User: The target is a bacterial gamma-glutamylcyclotransferase AIG2-like domain-containing protein.

Target sequence: MNNNNHLRLFVYGTLKKGFWNFDRFCTRAISIEPATTWGRLYQLPAGFPALEVPESSILATGTADPLADTRTQNTIELPENAMTRPEGDWDLVHGELMTFANPGFDLPSIDRLEAFDPNGRCVYKRVLVAIESNDFIQPVWLYHYNPGHIAERIPSGKWR

Starting minibinder: DDDDDDDDDDDEKFGKKIFEKLVKMIEEAVKNGTDDIDEEEIKSLLEKVQNFDYYYYFKMFFLEYAAKYAKKNPEMQKFFKLIGEFFA

Backbone model:
């Protein structure tokens, strides 16, 4: 039962352990596990990745209140087919599930890095989707951006 | 005309100036045949744009620049890859 104040974040790019932004933003994660979700991973011409998830898979959108977002994460019910391959042309995307014990401390700076402002301009939008890790499916936050035709798809679903 | 938030152009201009400085640094490194990019100076530039308004514009300029030039100049792809690892 996940009724604690721990927020779960799926990362797929420069926030991953061993990449540039991990040391600045993610060293306080209390757990880091391999994880997957359905989506389209893109290599942007700018050199970093973007993850598009199916619109139907989005369970919630992030707010300016990390504790409220943690409560949403912990109370939302997943549909029965949450990790069934969605209709259409989607890949299994590989990344890391990070757990933060102090989301009020850690999440605002990560939102800023991703240029997510729920009350203003956004480059990436933080959304809640189903994630699978160690054969367990649960709601997890991630940063979603659909780059349109300017980006090259990574069909393997693995950025580096 | 050096007044206030009627001049959101000032935030946009500042973000652009920082982006162009980064581009110049890396173009000089590539021209001199070195991969020795000063990561501390890059971090310093990132800290100057940590204000969300400046960072948003910086990121948007980088996205637009890379989209325009990535396929025209393959030598710059290594450069874009290196910068991109700082953002997401």
């Amino acid at each position: 039962m996940n009724n604690n104040n721990h927020l779960r974040l799926f990362v797929y790019g420069t926030l991953k352990k061993g990449f540039w932004n991990f040391d600045r933003f993610c060293t306080r994660a209390i757990s880091i596990e391999p994880a997957t979700t359905w989506g389209r991973l893109y290599q942007l011409p700018a050199g970093f990745p973007a993850l598009e998830v199916p619109e139907s898979s989005i369970l919630a959108t992030g707010t300016a209140d990390p504790l409220a977002d943690t409560r949403t994460q912990n109370t939302i019910e997943l549909p029965e087919n949450a990790m069934t391959r969605p209709e259409g042309d989607w890949d299994l995307v590989h990344g890391e599930l990070m757990t933060f014990a102090n989301p009020g401390f850690d999440l605002p700076s990560i939102d800023r890095l991703e240029a997510f402002d729920p009350n203003g301009r956004c480059v990436y939008k933080r959304v809640l989707v189903a994630i699978e890790s160690n054969d367990f499916i649960q709601p997890v936050w991630l940063y979603h951006y659909n780059p349109g035709h300017i980006a090259e798809r990574i069909p393997s679903g693995k950025w580096r | 005309d050096d007044d206030d938030d009627d001049d959101d152009d000032d935030d946009e201009k500042f973000g652009k100036k920082i982006f162009e400085k980064l581009v110049k640094m890396i173009e000089e490194a590539v021209k001199n045949g070195t991969d020795d990019i000063d990561e501390e100076e890059i971090k310093s530039l990132l800290e100057k744009v940590q204000n969300f308004d400046y960072y948003y514009y910086f990121k948007m300029f980088f996205l637009e620049y890379a989209a325009k030039y990535a396929k025209k100049n393959p030598e710059m792809q290594k450069f874009f890859k290196l910068i991109g690892e700082f953002f997401a």

Model: All structures and changes in binding discussed here are predictions, not measurements.

User: What does p.Gly84Leu do in the binder's fourth helix?

Model: The starting design has no reliable pose, so Gly84 has no assignable contacts. Leucine is expected to hurt. The pose remains uncertain and offers no explanation.

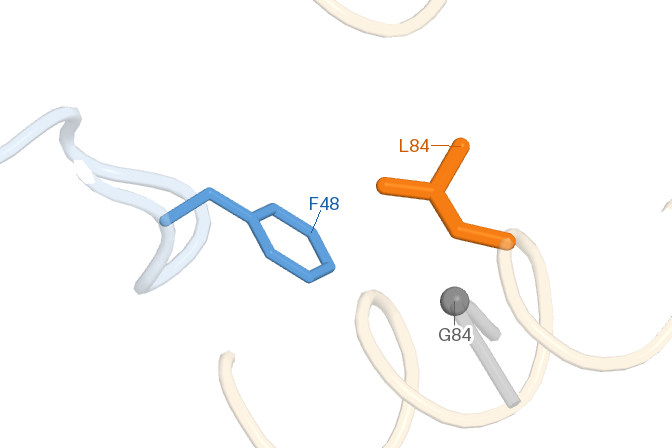
Binder p.Gly84Leu near target Phe48, with the old binder overlaid on the new pose; old side chains are gray, new ones orange and target residues blue. Throughout, dashed lines are the polar contacts of just the one model drawn; the discussion ignores those that don't recur across predictions.

User: And p.Gln50Arg + p.Ala66Gly, in the second and third helices?

Model: Neither original residue has a known partner. The mutant comes out behind in the prediction, still without a dependable pose, and neither substitution can be singled out.

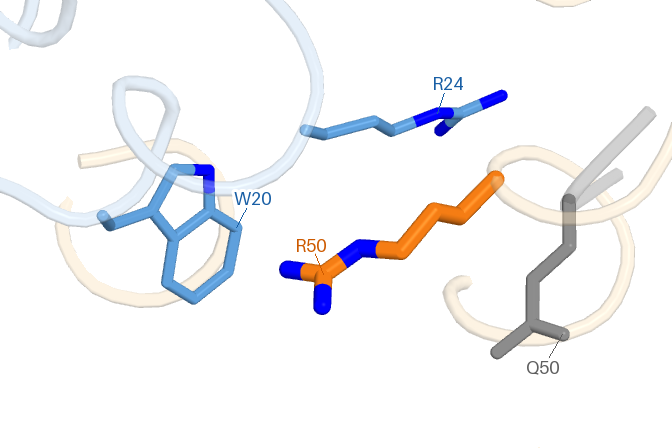
Binder p.Gln50Arg with target Trp20 and Arg24, the old binder overlaid on the new pose.

User: What about p.Ala88Trp at the tail?

Model: Ala88 has no defined contacts either. The substitution is predicted to be neutral. Tryptophan lies against target Phe48, with backbone hydrogen bonds to Thr14, Trp20 and Asn21, but the starting design remains the incumbent.

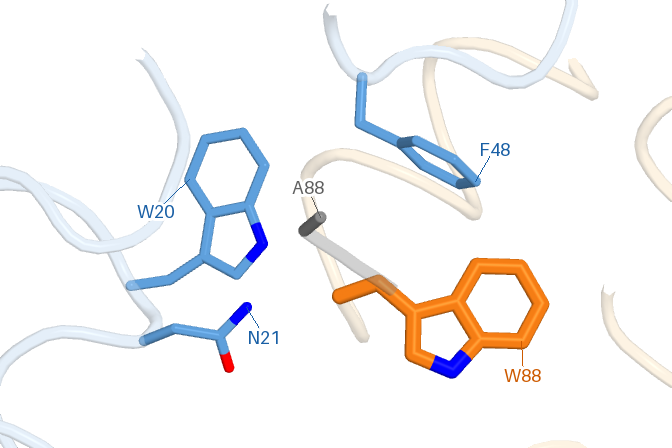
Binder p.Ala88Trp with target Trp20, Asn21 and Phe48, the old binder overlaid on the new pose.

User: How does p.Ala66Phe fare?

Model: Ala66's surroundings are unresolved. Predicted binding is weaker with phenylalanine, and no trustworthy pose shows why.

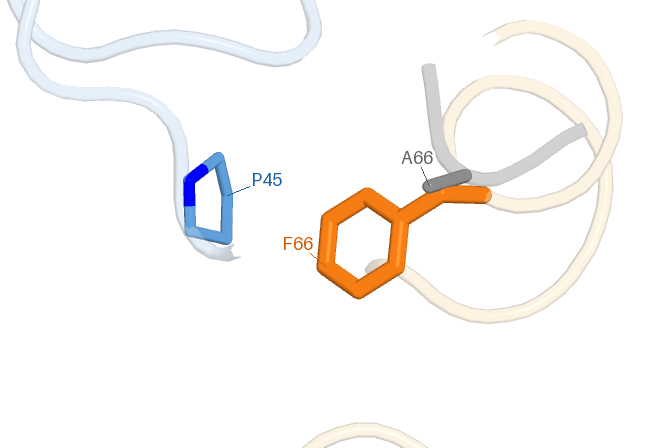
Binder p.Ala66Phe near target Pro45, the old binder overlaid on the new pose.

User: And p.Gly84Met?

Model: Gly84 still lacks known partners. Methionine is predicted to be deleterious, as leucine was, and the binder's placement stays uncertain.

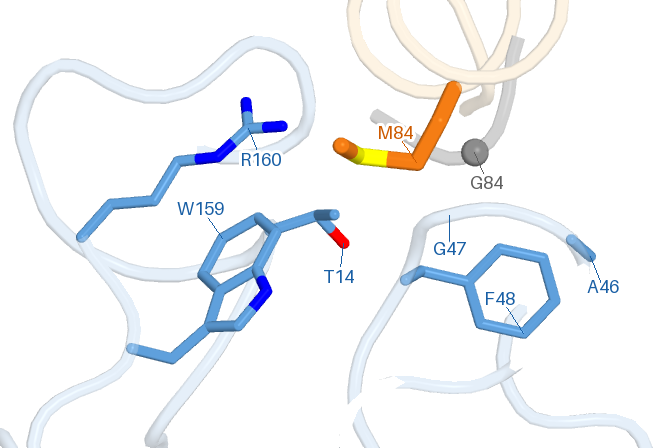
Binder p.Gly84Met among target Thr14, Ala46, Gly47, Phe48, Trp159 and Arg160.

User: What happens with p.Asn51His + p.Lys59Leu?

Model: Asn51, in the second helix, and Lys59, in the third, have no established contacts. Predicted affinity increases greatly, making this mutant the incumbent. A credible pose appears, with His51 against target Arg112 and Leu59 against Val123. Replacing a charged side chain with a hydrophobic one plausibly suits that nonpolar surface, though neither substitution is tested alone.

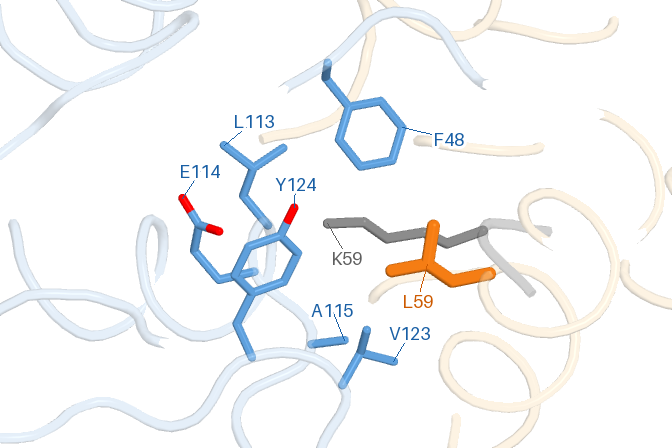
Binder p.Lys59Leu among target Phe48, Leu113, Glu114, Ala115, Val123 and Tyr124.

User: On that background, what does p.Ala66Ile do?

Model: Ala66 now rests against target Pro45 and Ala46. The mutant comes out far behind in the prediction. Isoleucine touches the same pair, but binder Ala88 loses its backbone hydrogen bond to Thr14, and Lys81 no longer sits near the like-charged Arg160. The branched side chain may be too bulky beside this loop, shifting the binder.

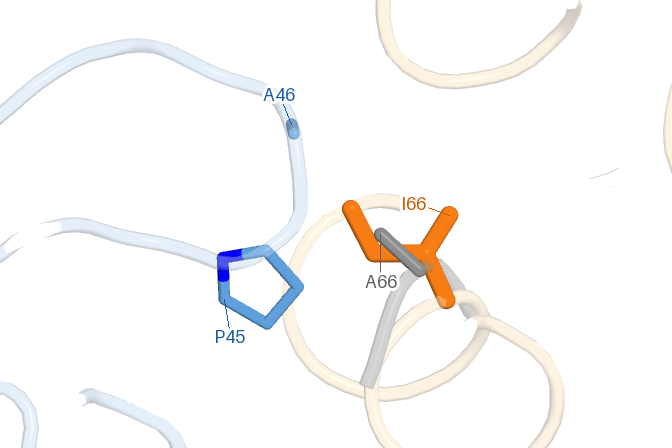
Binder p.Ala66Ile beside target Pro45 and Ala46.

User: And p.Phe87Met, in the tail?

Model: Phe87 leans on target Phe48 and makes backbone hydrogen bonds to Thr14 and Asn21. Methionine is expected to help and joins the incumbent. It only grazes Asn21, Phe48 and Leu113. Elsewhere, binder Glu47 meets Arg24, Leu59 reaches Phe48 and Glu85 forms a salt bridge with Arg160, while His51 leaves Arg112 and Glu85 leaves Trp20. A flexible, still nonpolar side chain may let the rest settle better.

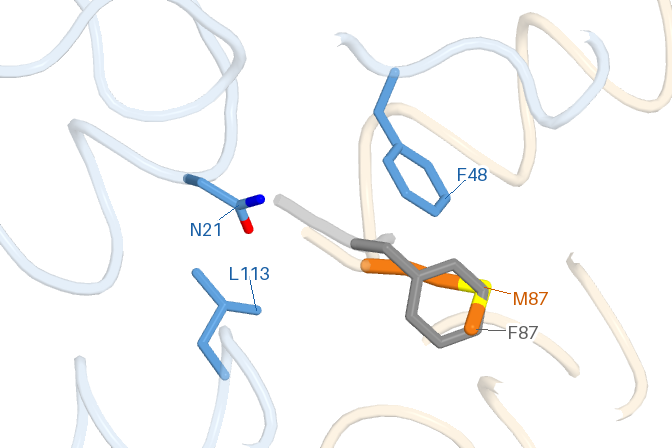
Binder p.Phe87Met with target Asn21, Phe48 and Leu113.

User: What about p.Met87Glu?

Model: Met87 makes just those light contacts. With glutamate, predicted binding is much weaker and the reliable pose disappears. A carboxylate is probably costly beside the target's hydrophobic Phe48 and Leu113 and acidic Glu114.

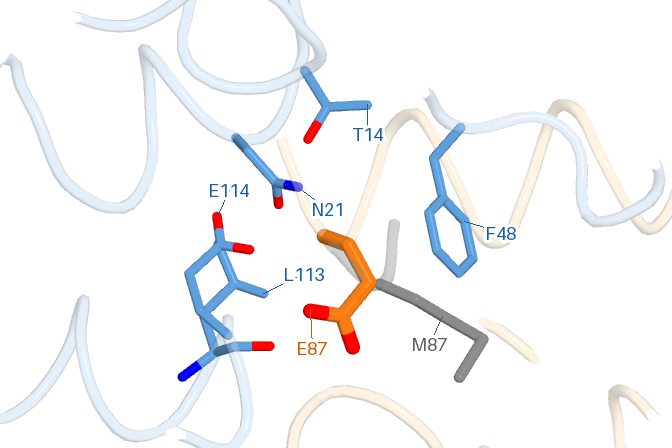
Binder p.Met87Glu overlaid on the earlier pose, with target Thr14, Asn21, Phe48, Leu113 and Glu114.

User: And its neighbor, with p.Phe86Ile?

Model: Phe86, ending the fourth helix, sits against target Trp20. Predicted affinity decreases. Isoleucine merely brushes Trp20, Asn21, Arg24 and Leu113, suggesting that a broad aromatic ring covers the tryptophan better.

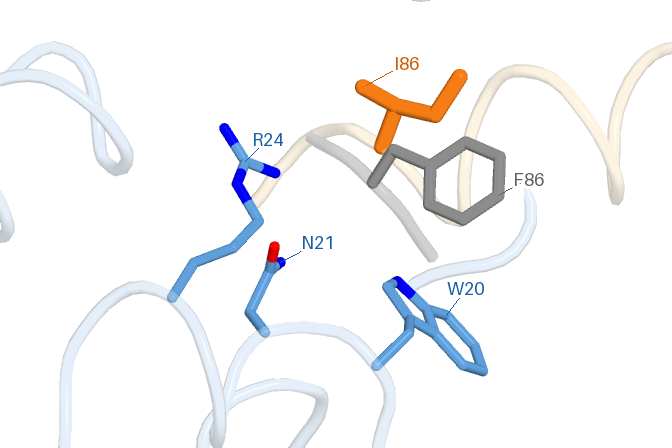
Binder p.Phe86Ile with target Trp20, Asn21 and Arg24.

User: What does p.Ala66Gly do by itself?

Model: Ala66 contacts target Pro45 and Ala46. Removing its methyl group is predicted to be beneficial, and the incumbent takes on Gly66. Glycine hardly touches that pair, but binder Lys43 gains Trp20, Phe80 gains Ala46 and Glu85 gains Phe19, while Tyr56 loses Cys122. Extra room may let the helices seat better, consistent with phenylalanine and isoleucine faring poorly. Glycine's earlier setback came alongside Arg50, in a binder without a settled pose.

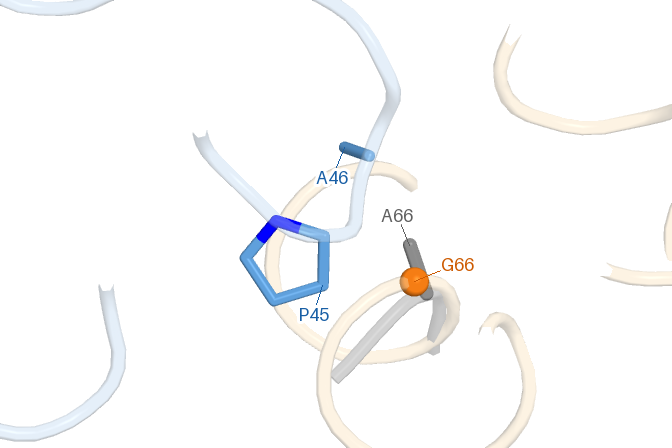
Binder p.Ala66Gly beside target Pro45 and Ala46.

User: How about p.Gly84Thr?

Model: Gly84 skims target Thr14, Ala46, Gly47 and Phe48. Threonine is expected to hurt badly. It presses against the last three, hydrogen bonds to Ala46's backbone and makes a backbone hydrogen bond with Trp20. Binder Tyr56, Leu63 and Glu85 also gain contacts, but Lys43 and Glu47 lose Trp20, and Glu47's salt bridge to Arg24 breaks. Given leucine and methionine too, a side chain here probably forces a poorer fit.

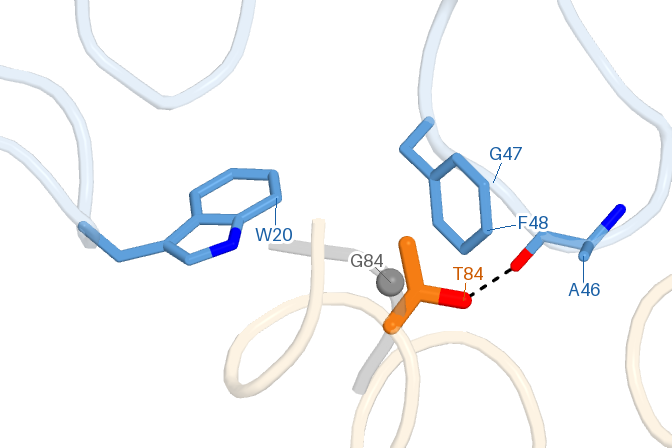
Binder p.Gly84Thr with target Trp20, Ala46, Gly47 and Phe48.

User: And p.Gln50Arg + p.Phe62Tyr?

Model: Gln50 hydrogen bonds to target Arg24, and Phe62, in the third helix, covers Ala46 and Phe48. The pair comes out behind in the prediction. Arg50 trades that bond for contact with Leu113, while Tyr62 keeps its partners and adds a hydrogen bond to Ala46's backbone. Binder Tyr56 regains Cys122, but Met87 loses backbone bonds that it makes to Thr14 and Asn21 in the incumbent, and Ala88 leaves Glu114. The loosened tail may be the cost, with either substitution possibly responsible.

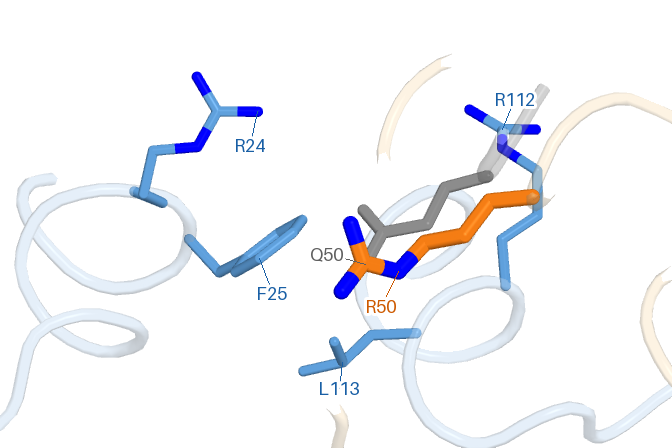
Binder p.Gln50Arg with target Arg24, Phe25, Arg112 and Leu113.

User: What about p.Gln50Arg + p.Glu85Gln?

Model: Gln50 bonds to target Arg24. Glu85, in the fourth helix, touches Phe19, salt bridges to Arg160 and makes a backbone hydrogen bond with Asn21. Predicted affinity is essentially unchanged. Arg50 lies against Phe25 and Leu113, and Gln85 retains only the backbone bond. Binder Glu47 loses Trp20 and Tyr56 regains Cys122. New packing may offset the lost polar contacts, but the incumbent stays.

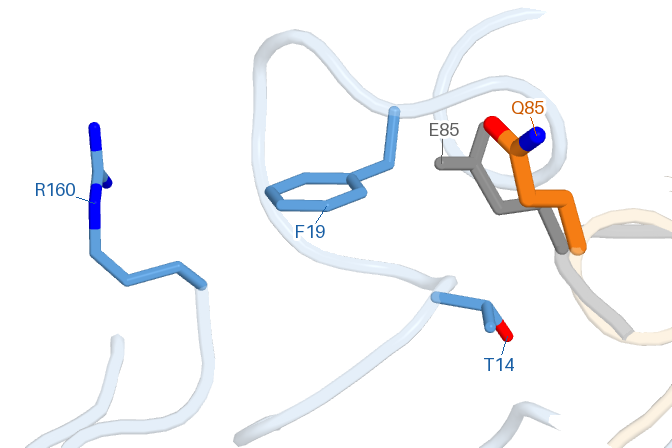
Binder p.Glu85Gln with target Thr14, Phe19 and Arg160.

User: And p.Leu63Ile + p.Glu85Gln?

Model: Leu63, in the third helix, contacts target Phe48, and Glu85 engages Phe19, Asn21 and Arg160. This mutant comes out level in the prediction and is not adopted. Ile63 keeps Phe48 and adds Tyr145, Gln85 again holds only Asn21, and Tyr56 recovers Cys122. Both neutral pairs suggest the Arg160 salt bridge is dispensable, although compensation is possible.

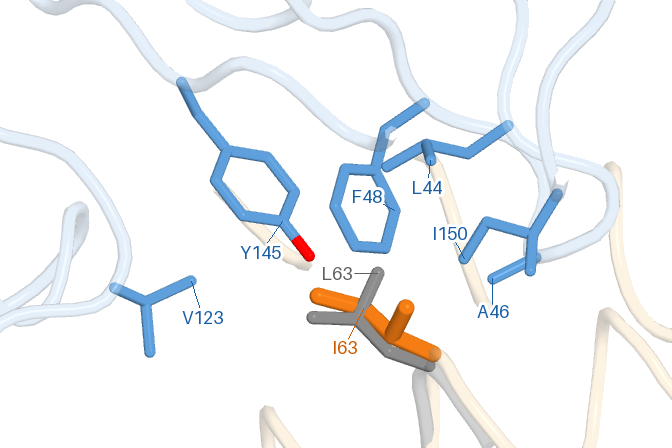
Binder p.Leu63Ile among target Leu44, Ala46, Phe48, Val123, Tyr145 and Ile150.

User: Which design is best overall?

Model: The incumbent carrying p.Asn51His + p.Lys59Leu + p.Ala66Gly + p.Phe87Met. Its predicted binding is far stronger than the starting design's, with a confidently modelled interface.

Its sequence: DDDDDDDDDDDEKFGKKIFEKLVKMIEEAVKNGTDDIDEEEIKSLLEKVQHFDYYYYFLMFFLEYGAKYAKKNPEMQKFFKLIGEFMA

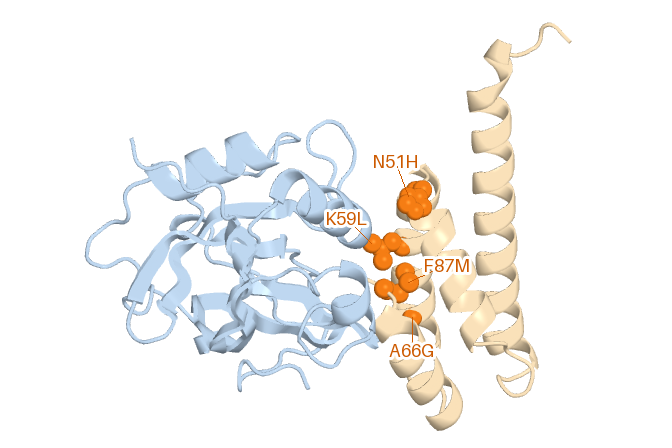
The final complex, with the target pale blue, the binder pale orange and side chains differing from the start as orange spheres.

User: What does this target want from a binder?

Model: The predictions favor hydrophobic coverage of target Phe48 and Val123, supplied by binder Leu59, Met60, Phe62 and Leu63. Nearby, binder Tyr55 hydrogen bonds to Leu113's backbone, and Tyr56 and Tyr57 meet Arg121, though these tyrosines are never varied. Target Trp20 appears to prefer an aromatic partner at binder position 86, while the adjacent Arg24 pairs with binder Glu47 and Gln50.

They also favor glycine at binder positions 66 and 84, close to the target's Pro45 to Phe48 stretch, and a flexible nonpolar residue at 87, leaving the tail's backbone able to bond with Thr14 and Asn21. They argue against bulk at 66 or 84, negative charge at 87 and isoleucine at 86, and against adding a local hydrogen bond at the expense of contacts elsewhere.